User: Here are a GYD domain-containing protein and an antibody Fv designed against it. How does the Fv sit?

Target: MATYLIFTRLGPDSFKDPAEFRQLADRVSEEIRKRCPGVTWKDSYVTLGRYDIVDVVEANDQAEVERAAMIIRALARATTETMVATPWKEFLQRLG

Starting design: VH: QVQLVQSGAEVKKPGASVKVSCKAFGYTSRQNGVHWVRQAPGQGLEWVGWIADNNGNTNYAQKFQGRVTMTRDTSISTAYMELSRLRSDDTAVYYCARGNNHPWTSDAFEYWGQGTMVTVSS VL: DIQMTQSPSSVSASVGDRVTIACRASQSVDLSLNWYQQRPGKAPQLLIYAANIVKSGVPSRFSGSGSGTDFTLTINSLQPEDFATYYCQQTLYDPYTFGGGTKLEIK

Modelled complex:
Amino acid sequence: MATYLIFTRLGPDSFKDPAEFRQLADRVSEEIRKRCPGVTWKDSYVTLGRYDIVDVVEANDQAEVERAAMIIRALARATTETMVATPWKEFLQRLG
Amino acid sequence: QVQLVQSGAEVKKPGASVKVSCKAFGYTSRQNGVHWVRQAPGQGLEWVGWIADNNGNTNYAQKFQGRVTMTRDTSISTAYMELSRLRSDDTAVYYCARGNNHPWTSDAFEYWGQGTMVTVSS
Amino acid sequence: DIQMTQSPSSVSASVGDRVTIACRASQSVDLSLNWYQQRPGKAPQLLIYAANIVKSGVPSRFSGSGSGTDFTLTINSLQPEDFATYYCQQTLYDPYTFGGGTKLEIK
Repeated sequence: MATYLIFTRLGPDSFKDPAEFRQLADRVSEEIRKRCPGVTWKDSYVTLGRYDIVDVVEANDQAEVERAAMIIRALARATTETMVATPWKEFLQRLG
Repeated sequence: QVQLVQSGAEVKKPGASVKVSCKAFGYTSRQNGVHWVRQAPGQGLEWVGWIADNNGNTNYAQKFQGRVTMTRDTSISTAYMELSRLRSDDTAVYYCARGNNHPWTSDAFEYWGQGTMVTVSS
Repeated sequence: DIQMTQSPSSVSASVGDRVTIACRASQSVDLSLNWYQQRPGKAPQLLIYAANIVKSGVPSRFSGSGSGTDFTLTINSLQPEDFATYYCQQTLYDPYTFGGGTKLEIK
């Protein structure tokens, strides 16, 4: 089981109003749950700056995280950057 | 898979209180909450209120203000609804419900407990 | 509070029929409208959310449409398991409110 951070940057054509974005988010979520059942979604944040959304996910299979990121890119007309991450306390324990 | 398991049926007298529990299995989102919905015999669905996972904030339907208290114990993934000063018209099946496990979604009650029958009779 | 009005309150139909159920909100709820199916003695089950997104695992004969104040659930080619009560629900504003239900009975 590994932790991943998925950073999403929405494009200018991703949505035009708040209702359209809610619909888009629901459609992306449904497709991910259908096709990526091994990805566990822990947290999501709206962010300010280079990226618009950051998701904290866990999975045993990296391929499922790749598929989830591609679904976001395709359906939300967005770009993504995905990082493997280690919880800070687990990292410290391995130092020690 | 996600499962919500509620406490068993209760028979109460008018004026008493009831506390219904709802334990979640397999639910992983930390940015959602537990909703409570009731259904009187032969009647429709009525939202009672909800409690947020992350901070325990509550919001109750106005008709239940002052009589309902929702709490949670995050260590055992369990939410509670307590309804006080019971009346005969509080007789209903009480459900807990949760949204789906993906935090992007708008609220929709994808997961329901099996329901808890509360009968209030004198 | 937003009042949700369903019509009809009951409908009698045969296996294979097409049925439509209407739901009207007292003010706009944009696309934040869900549909549930409830069989006797069971908890409700989510069919459709966000007005028109069919939940994974729900048969394709179910569809939803509408936005704002007027919404429709359509069941094409009814099956025996579809005879149940259907509820709409808005989730844009607190308190979340349900329609009164539509009972679908076998003719």

Advisor: All structures and outcomes here are computed predictions, untested by experiment. Numbering runs sequentially along each chain, and antibody residues are marked VH or VL.

In CDR-H3, VH Trp104 nestles among target Ala25, Val28, Ile53 and Ile72 and hydrogen-bonds to Asp55. CDR-H1 lies along the target strand from Thr40 to Ser44, while VL covers the helical face from Ala19 to Glu30.

User: My colleague thinks VL Leu31→Phe weakens binding. Is that true?

Advisor: No, predicted binding is stronger, and this mutant becomes the current lead. Both side chains rest against target Gln23 from CDR-L1. The ring may cover it more fully, though the contacts alone don't explain the gain.

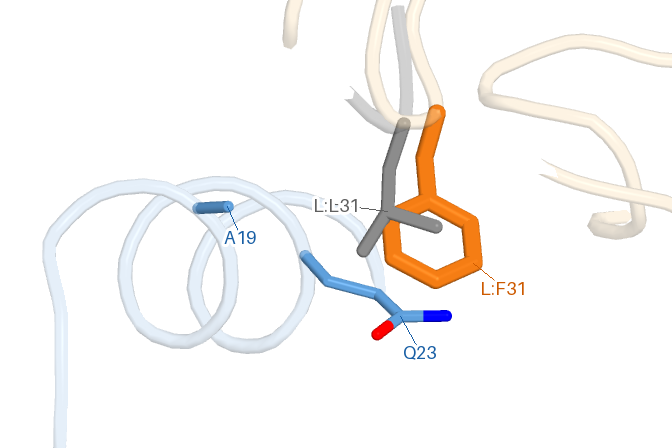
VL Leu31→Phe beside target Ala19 and Gln23, with the old side chain gray, the new one orange and target residues blue. Here and below, any dashes link polar atoms that lie close in one sampled model; the text counts only contacts that most of the models share.

User: What happens if I introduce VH Gln31→Thr?

Advisor: Predicted binding decreases. Glutamine touches target Asp43 and hydrogen-bonds to the Ser44 backbone. Threonine keeps only the Asp43 contact, probably because it is too short to reach further.

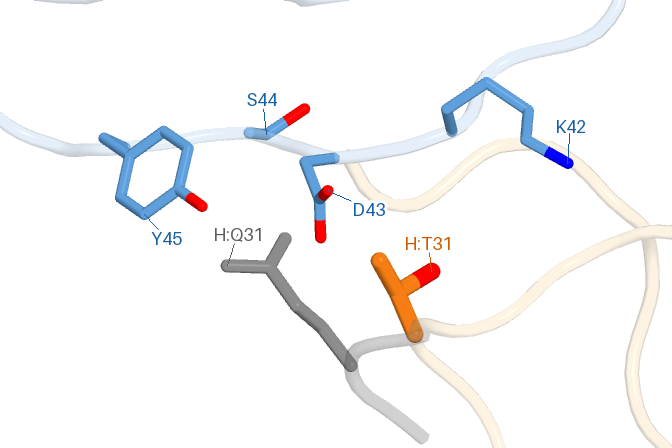
VH Gln31→Thr beside target Asp43 and Ser44.

User: Determine whether binding rises with VH Gln31→Asp, VH Glu110→Asp and VL Lys55→Thr together.

Advisor: No, it is predicted to fall sharply, and no reliable pose emerges. In the current lead, VH Gln31 bonds to target Ser44, VH Glu110 forms a salt bridge with target Arg33, and VL Lys55 grazes target Glu30. Repulsion from target Asp43 or a stretched salt bridge could contribute, but neither is isolated.

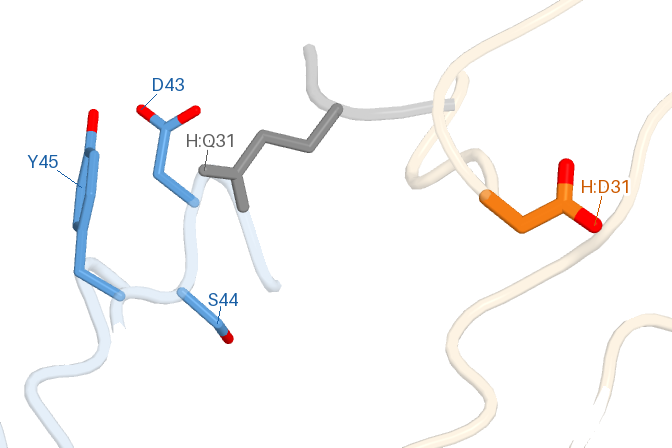
VH Gln31→Asp near target Asp43 and Ser44, with the mutant laid onto the earlier design's pose.

User: Does VH Arg30→Thr bind more poorly, as my colleague suspects?

Advisor: No, modelled binding is comparable, so the current lead stays. A hydrogen bond to target Asp43 replaces the salt bridge and may compensate for it, although VH Gln31 loses its packing against target Ser44.

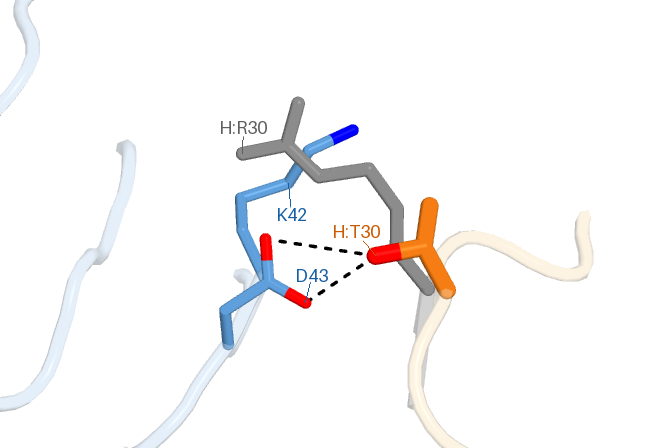
VH Arg30→Thr beside target Lys42 and Asp43.

User: Suppose I introduce VL Asp30→Tyr. What happens to binding?

Advisor: It is expected to decrease. This CDR-L1 aspartate touches target Ala19 and forms a salt bridge with Arg22. The mutant cannot be placed confidently, but losing that charge pair is a plausible cause.

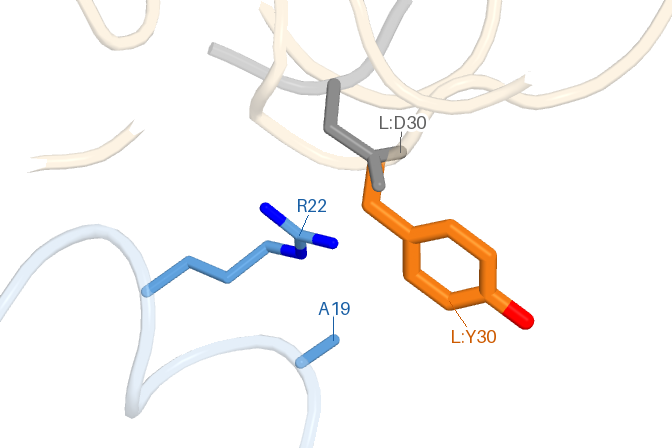
VL Asp30→Tyr beside target Ala19 and Arg22.

User: Does binding rise after combining VH Arg30→Glu, VH Gln31→Leu and VL Tyr49→Arg?

Advisor: No, computed binding falls steeply, and the pose is uncertain. The VH substitutions remove the groups that bond to target Asp43 and Ser44. VL Tyr49, a framework residue, lies against target Asp26 and Glu30 in the current lead and hydrogen-bonds to the latter. Any of the three changes could be responsible.

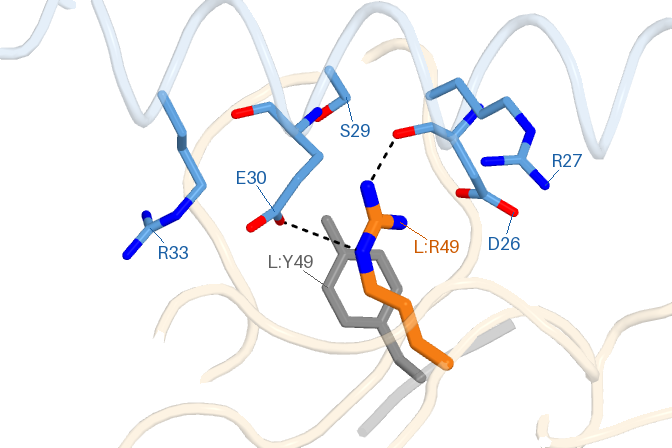
VL Tyr49→Arg near target Asp26, Glu30 and Arg33.

User: My colleague expects weaker binding from VH His102→Phe with VL Asp30→Glu and VL Phe31→Leu. Do you agree?

Advisor: Yes, it is predicted to weaken, with no dependable pose. VH His102 contacts target Ser29, Ile32, Arg33 and Trp41, and phenylalanine cannot supply its hydrogen bond to Ser29. The VL substitutions lengthen the acid facing target Arg22 and undo the earlier gain at target Gln23, so the cost may be shared.

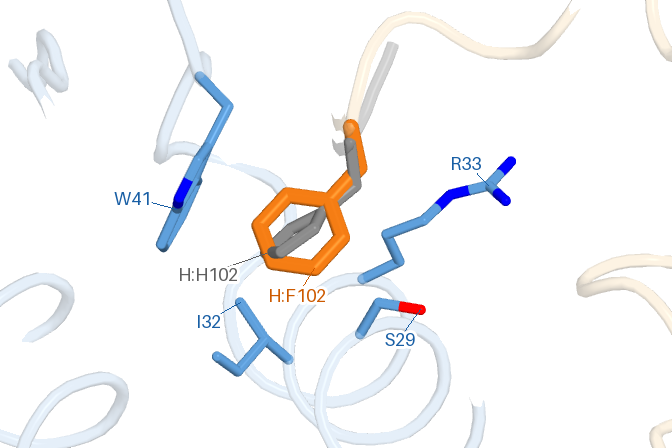
VH His102→Phe among target Ser29, Ile32, Arg33 and Trp41.

User: What happens to binding with VH Ser29→Met?

Advisor: It increases in the prediction, making this the current lead. Serine only brushes target Trp41 and Lys42, whereas the longer, nonpolar methionine packs against both. Its CDR-H1 neighbours gain contacts with target Trp41, Lys42 and Tyr45. That seems to outweigh VH Asn100 losing target Arg33 and VH His102 losing target Ser29.

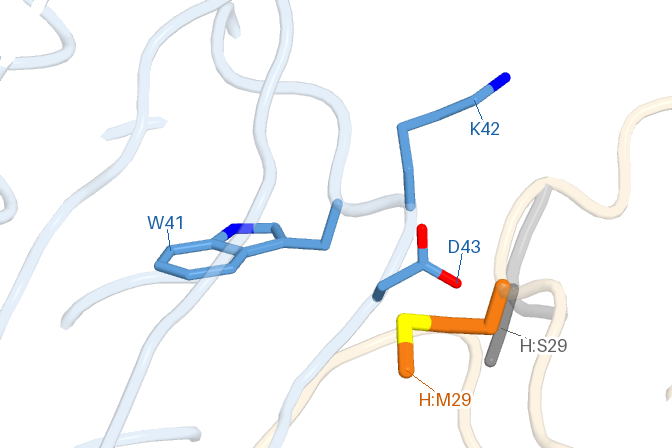
VH Ser29→Met beside target Trp41 and Lys42.

User: Determine whether binding rises after VL Phe31→Tyr.

Advisor: No, predicted binding stays flat, and phenylalanine is kept. Either ring lies against target Gln23, and the added hydroxyl finds no new partner.

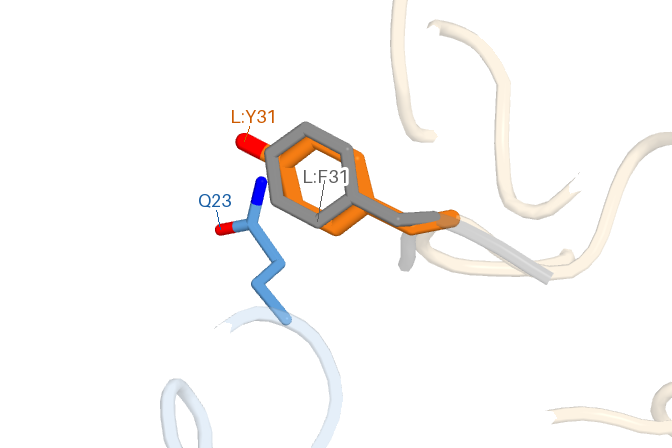
VL Phe31→Tyr beside target Gln23.

User: Is VH Thr28→Tyr a weaker binder, as my colleague believes?

Advisor: Yes, it is modelled as weaker. Threonine touches target Thr40 and hydrogen-bonds to the Trp41 backbone, while tyrosine makes no lasting contact. The next three VH residues each lose a contact too, suggesting that the bulky ring unsettles the loop.

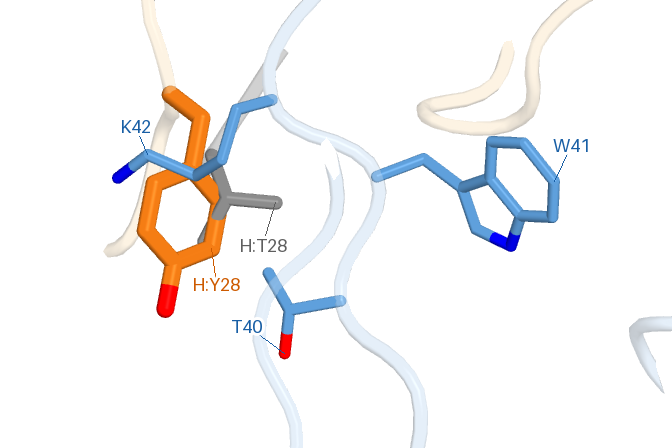
VH Thr28→Tyr near target Thr40, Trp41 and Lys42.

User: If I introduce VH Arg30→Tyr, how does binding respond?

Advisor: Predicted binding drops sharply. Arginine packs against target Lys42 and Asp43, with a backbone hydrogen bond to the first and a salt bridge to the second. Tyrosine hardly reaches either, and its neighbours lose packing on target Trp41 and Tyr45. Since threonine is tolerated in an earlier lead, poor fit seems likelier than lost charge alone.

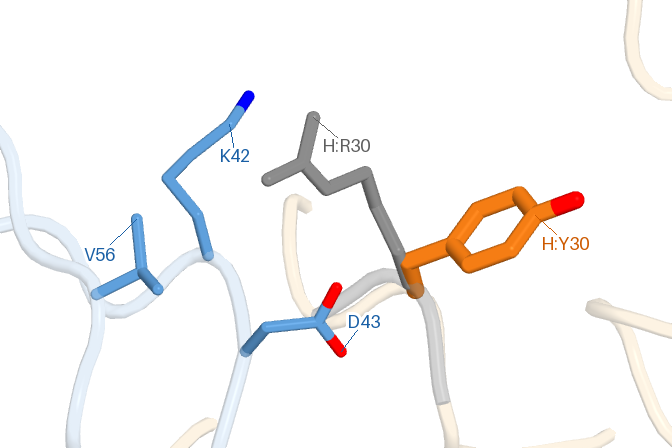
VH Arg30→Tyr near target Lys42 and Asp43.

User: Does binding rise after VH Thr105→Ser?

Advisor: Yes, computed binding rises, and this becomes the current lead. Threonine hydrogen-bonds to target Asp26, whereas serine only skims Asp26 and Ser29. However, VH Asn100 regains target Arg33, and VH His102 gains packing on target Ser29 and Ile32. Removing a methyl group may let CDR-H3 settle better, even though VH Pro103 loses a backbone bond to target Ser29 and CDR-H1 loses contacts with target Trp41.

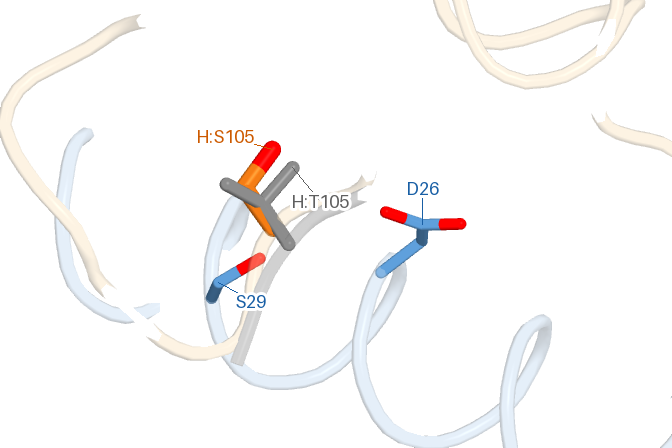
VH Thr105→Ser beside target Asp26 and Ser29.

User: My colleague says VH His102→Tyr binds more poorly than the current lead. What is your view?

Advisor: The prediction agrees. Tyrosine keeps target Arg33 and Trp41 but loses Ser29 and Ile32, perhaps because the larger ring fits less snugly. CDR-H1 gains contacts with target Trp41 and Tyr45, but VH Gln31 and VH Pro103 each lose an interaction with target Ser44.

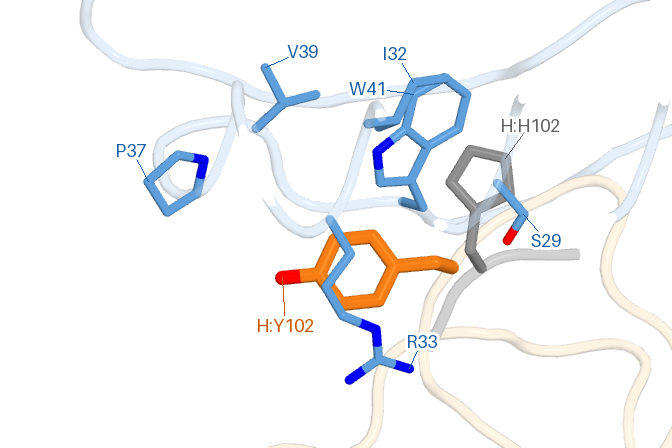
VH His102→Tyr among target Ser29, Ile32, Arg33 and Trp41.

User: Say I introduce VL Thr91→Asn. What happens?

Advisor: Predicted binding stays put, as does the current lead. Neither residue holds a target contact from this CDR-L3 position. Hydrogen bonds appear elsewhere without clear benefit, from VH Ser105 to target Asp26 and from VL Ala50 and VL Asn52 to target Gln23.

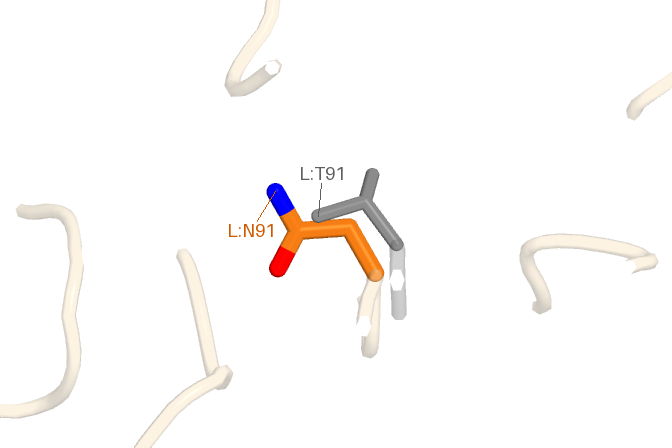
VL Thr91→Asn, with no target residue close enough to draw.

User: Determine whether VH Asn100→Ser raises binding.

Advisor: No, modelled binding falls. Serine trades packing against target Arg33 for a hydrogen bond to it. VH Met29 regains target Trp41, while VH Pro103 loses target Ser44. Asparagine's packing may be worth more here than the new bond.

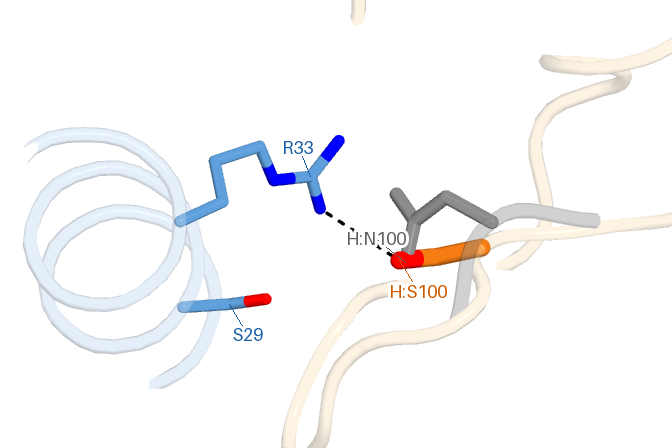
VH Asn100→Ser near target Ser29 and Arg33.

User: Is binding poorer with VH Met29→Ser, VL Phe31→Tyr and VL Thr91→Asn together, as my colleague thinks?

Advisor: No, it is predicted to be stronger, and all three are carried forward. VH Met29 only grazes target Trp41 and Lys42 in the current lead, so serine, which holds neither, probably sacrifices little. VL Tyr31 reaches target Ala19 as well as Gln23. VL Asn91 makes no steady contact, but the hydrogen bonds to target Gln23 and Asp26 seen with that substitution alone return. Neither VL substitution helps when tried singly, so the gain may depend on the combination.

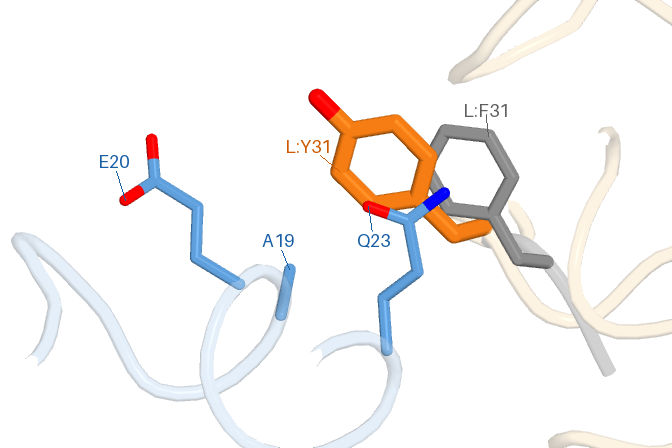
VL Phe31→Tyr beside target Ala19, Glu20 and Gln23.

User: Which design ranks best overall?

Advisor: That mutant does, with a confidently modelled interface and far better predicted binding than the start. It differs from the start by VH Thr105→Ser, VL Leu31→Tyr and VL Thr91→Asn.

Final design: VH: QVQLVQSGAEVKKPGASVKVSCKAFGYTSRQNGVHWVRQAPGQGLEWVGWIADNNGNTNYAQKFQGRVTMTRDTSISTAYMELSRLRSDDTAVYYCARGNNHPWSSDAFEYWGQGTMVTVSS VL: DIQMTQSPSSVSASVGDRVTIACRASQSVDYSLNWYQQRPGKAPQLLIYAANIVKSGVPSRFSGSGSGTDFTLTINSLQPEDFATYYCQQNLYDPYTFGGGTKLEIK

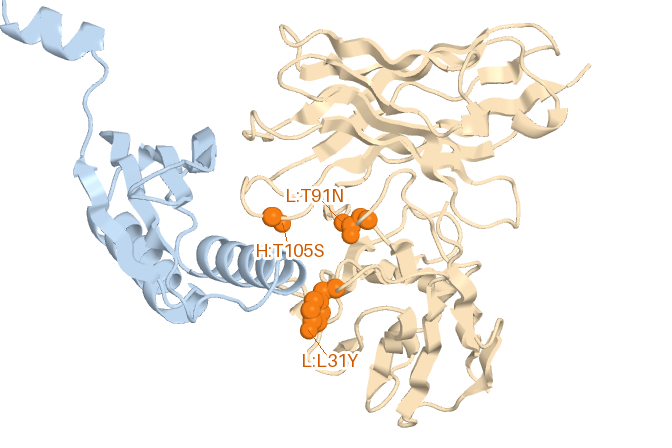
The final complex, with the target pale blue, the binder pale orange and side chains that differ from the start as orange spheres.

User: What does this target want from a binder?

Advisor: The predictions favor a CDR-H3 fitted closely against helix and strand. VH Trp104 fills a largely nonpolar site, VH Pro103 rests on target Trp41, and VH Ser106 bonds to target Asp26, though none of these is varied. Nearby, they prefer asparagine to serine at VH 100, histidine to tyrosine at VH 102, and serine to threonine at VH 105.

Along the helix, they favor an aromatic ring at VL 31 against target Gln23, with tyrosine doing best alongside VL Asn91 and VH Ser29, and aspartate at VL 30 facing target Arg22. The best design also keeps VH Glu110 on target Arg33 and VL Tyr49 on target Glu30, although neither is changed alone.

Along the strand, they favor glutamine's reach at VH 31, threonine at VH 28, and arginine or threonine at VH 30. Positive charge there looks optional, since VH Arg30 ends up near the like-charged target Lys42, without its salt bridge. They argue against shortening VH Gln31 and against tyrosine at VH 28, VL 30 and especially VH 30.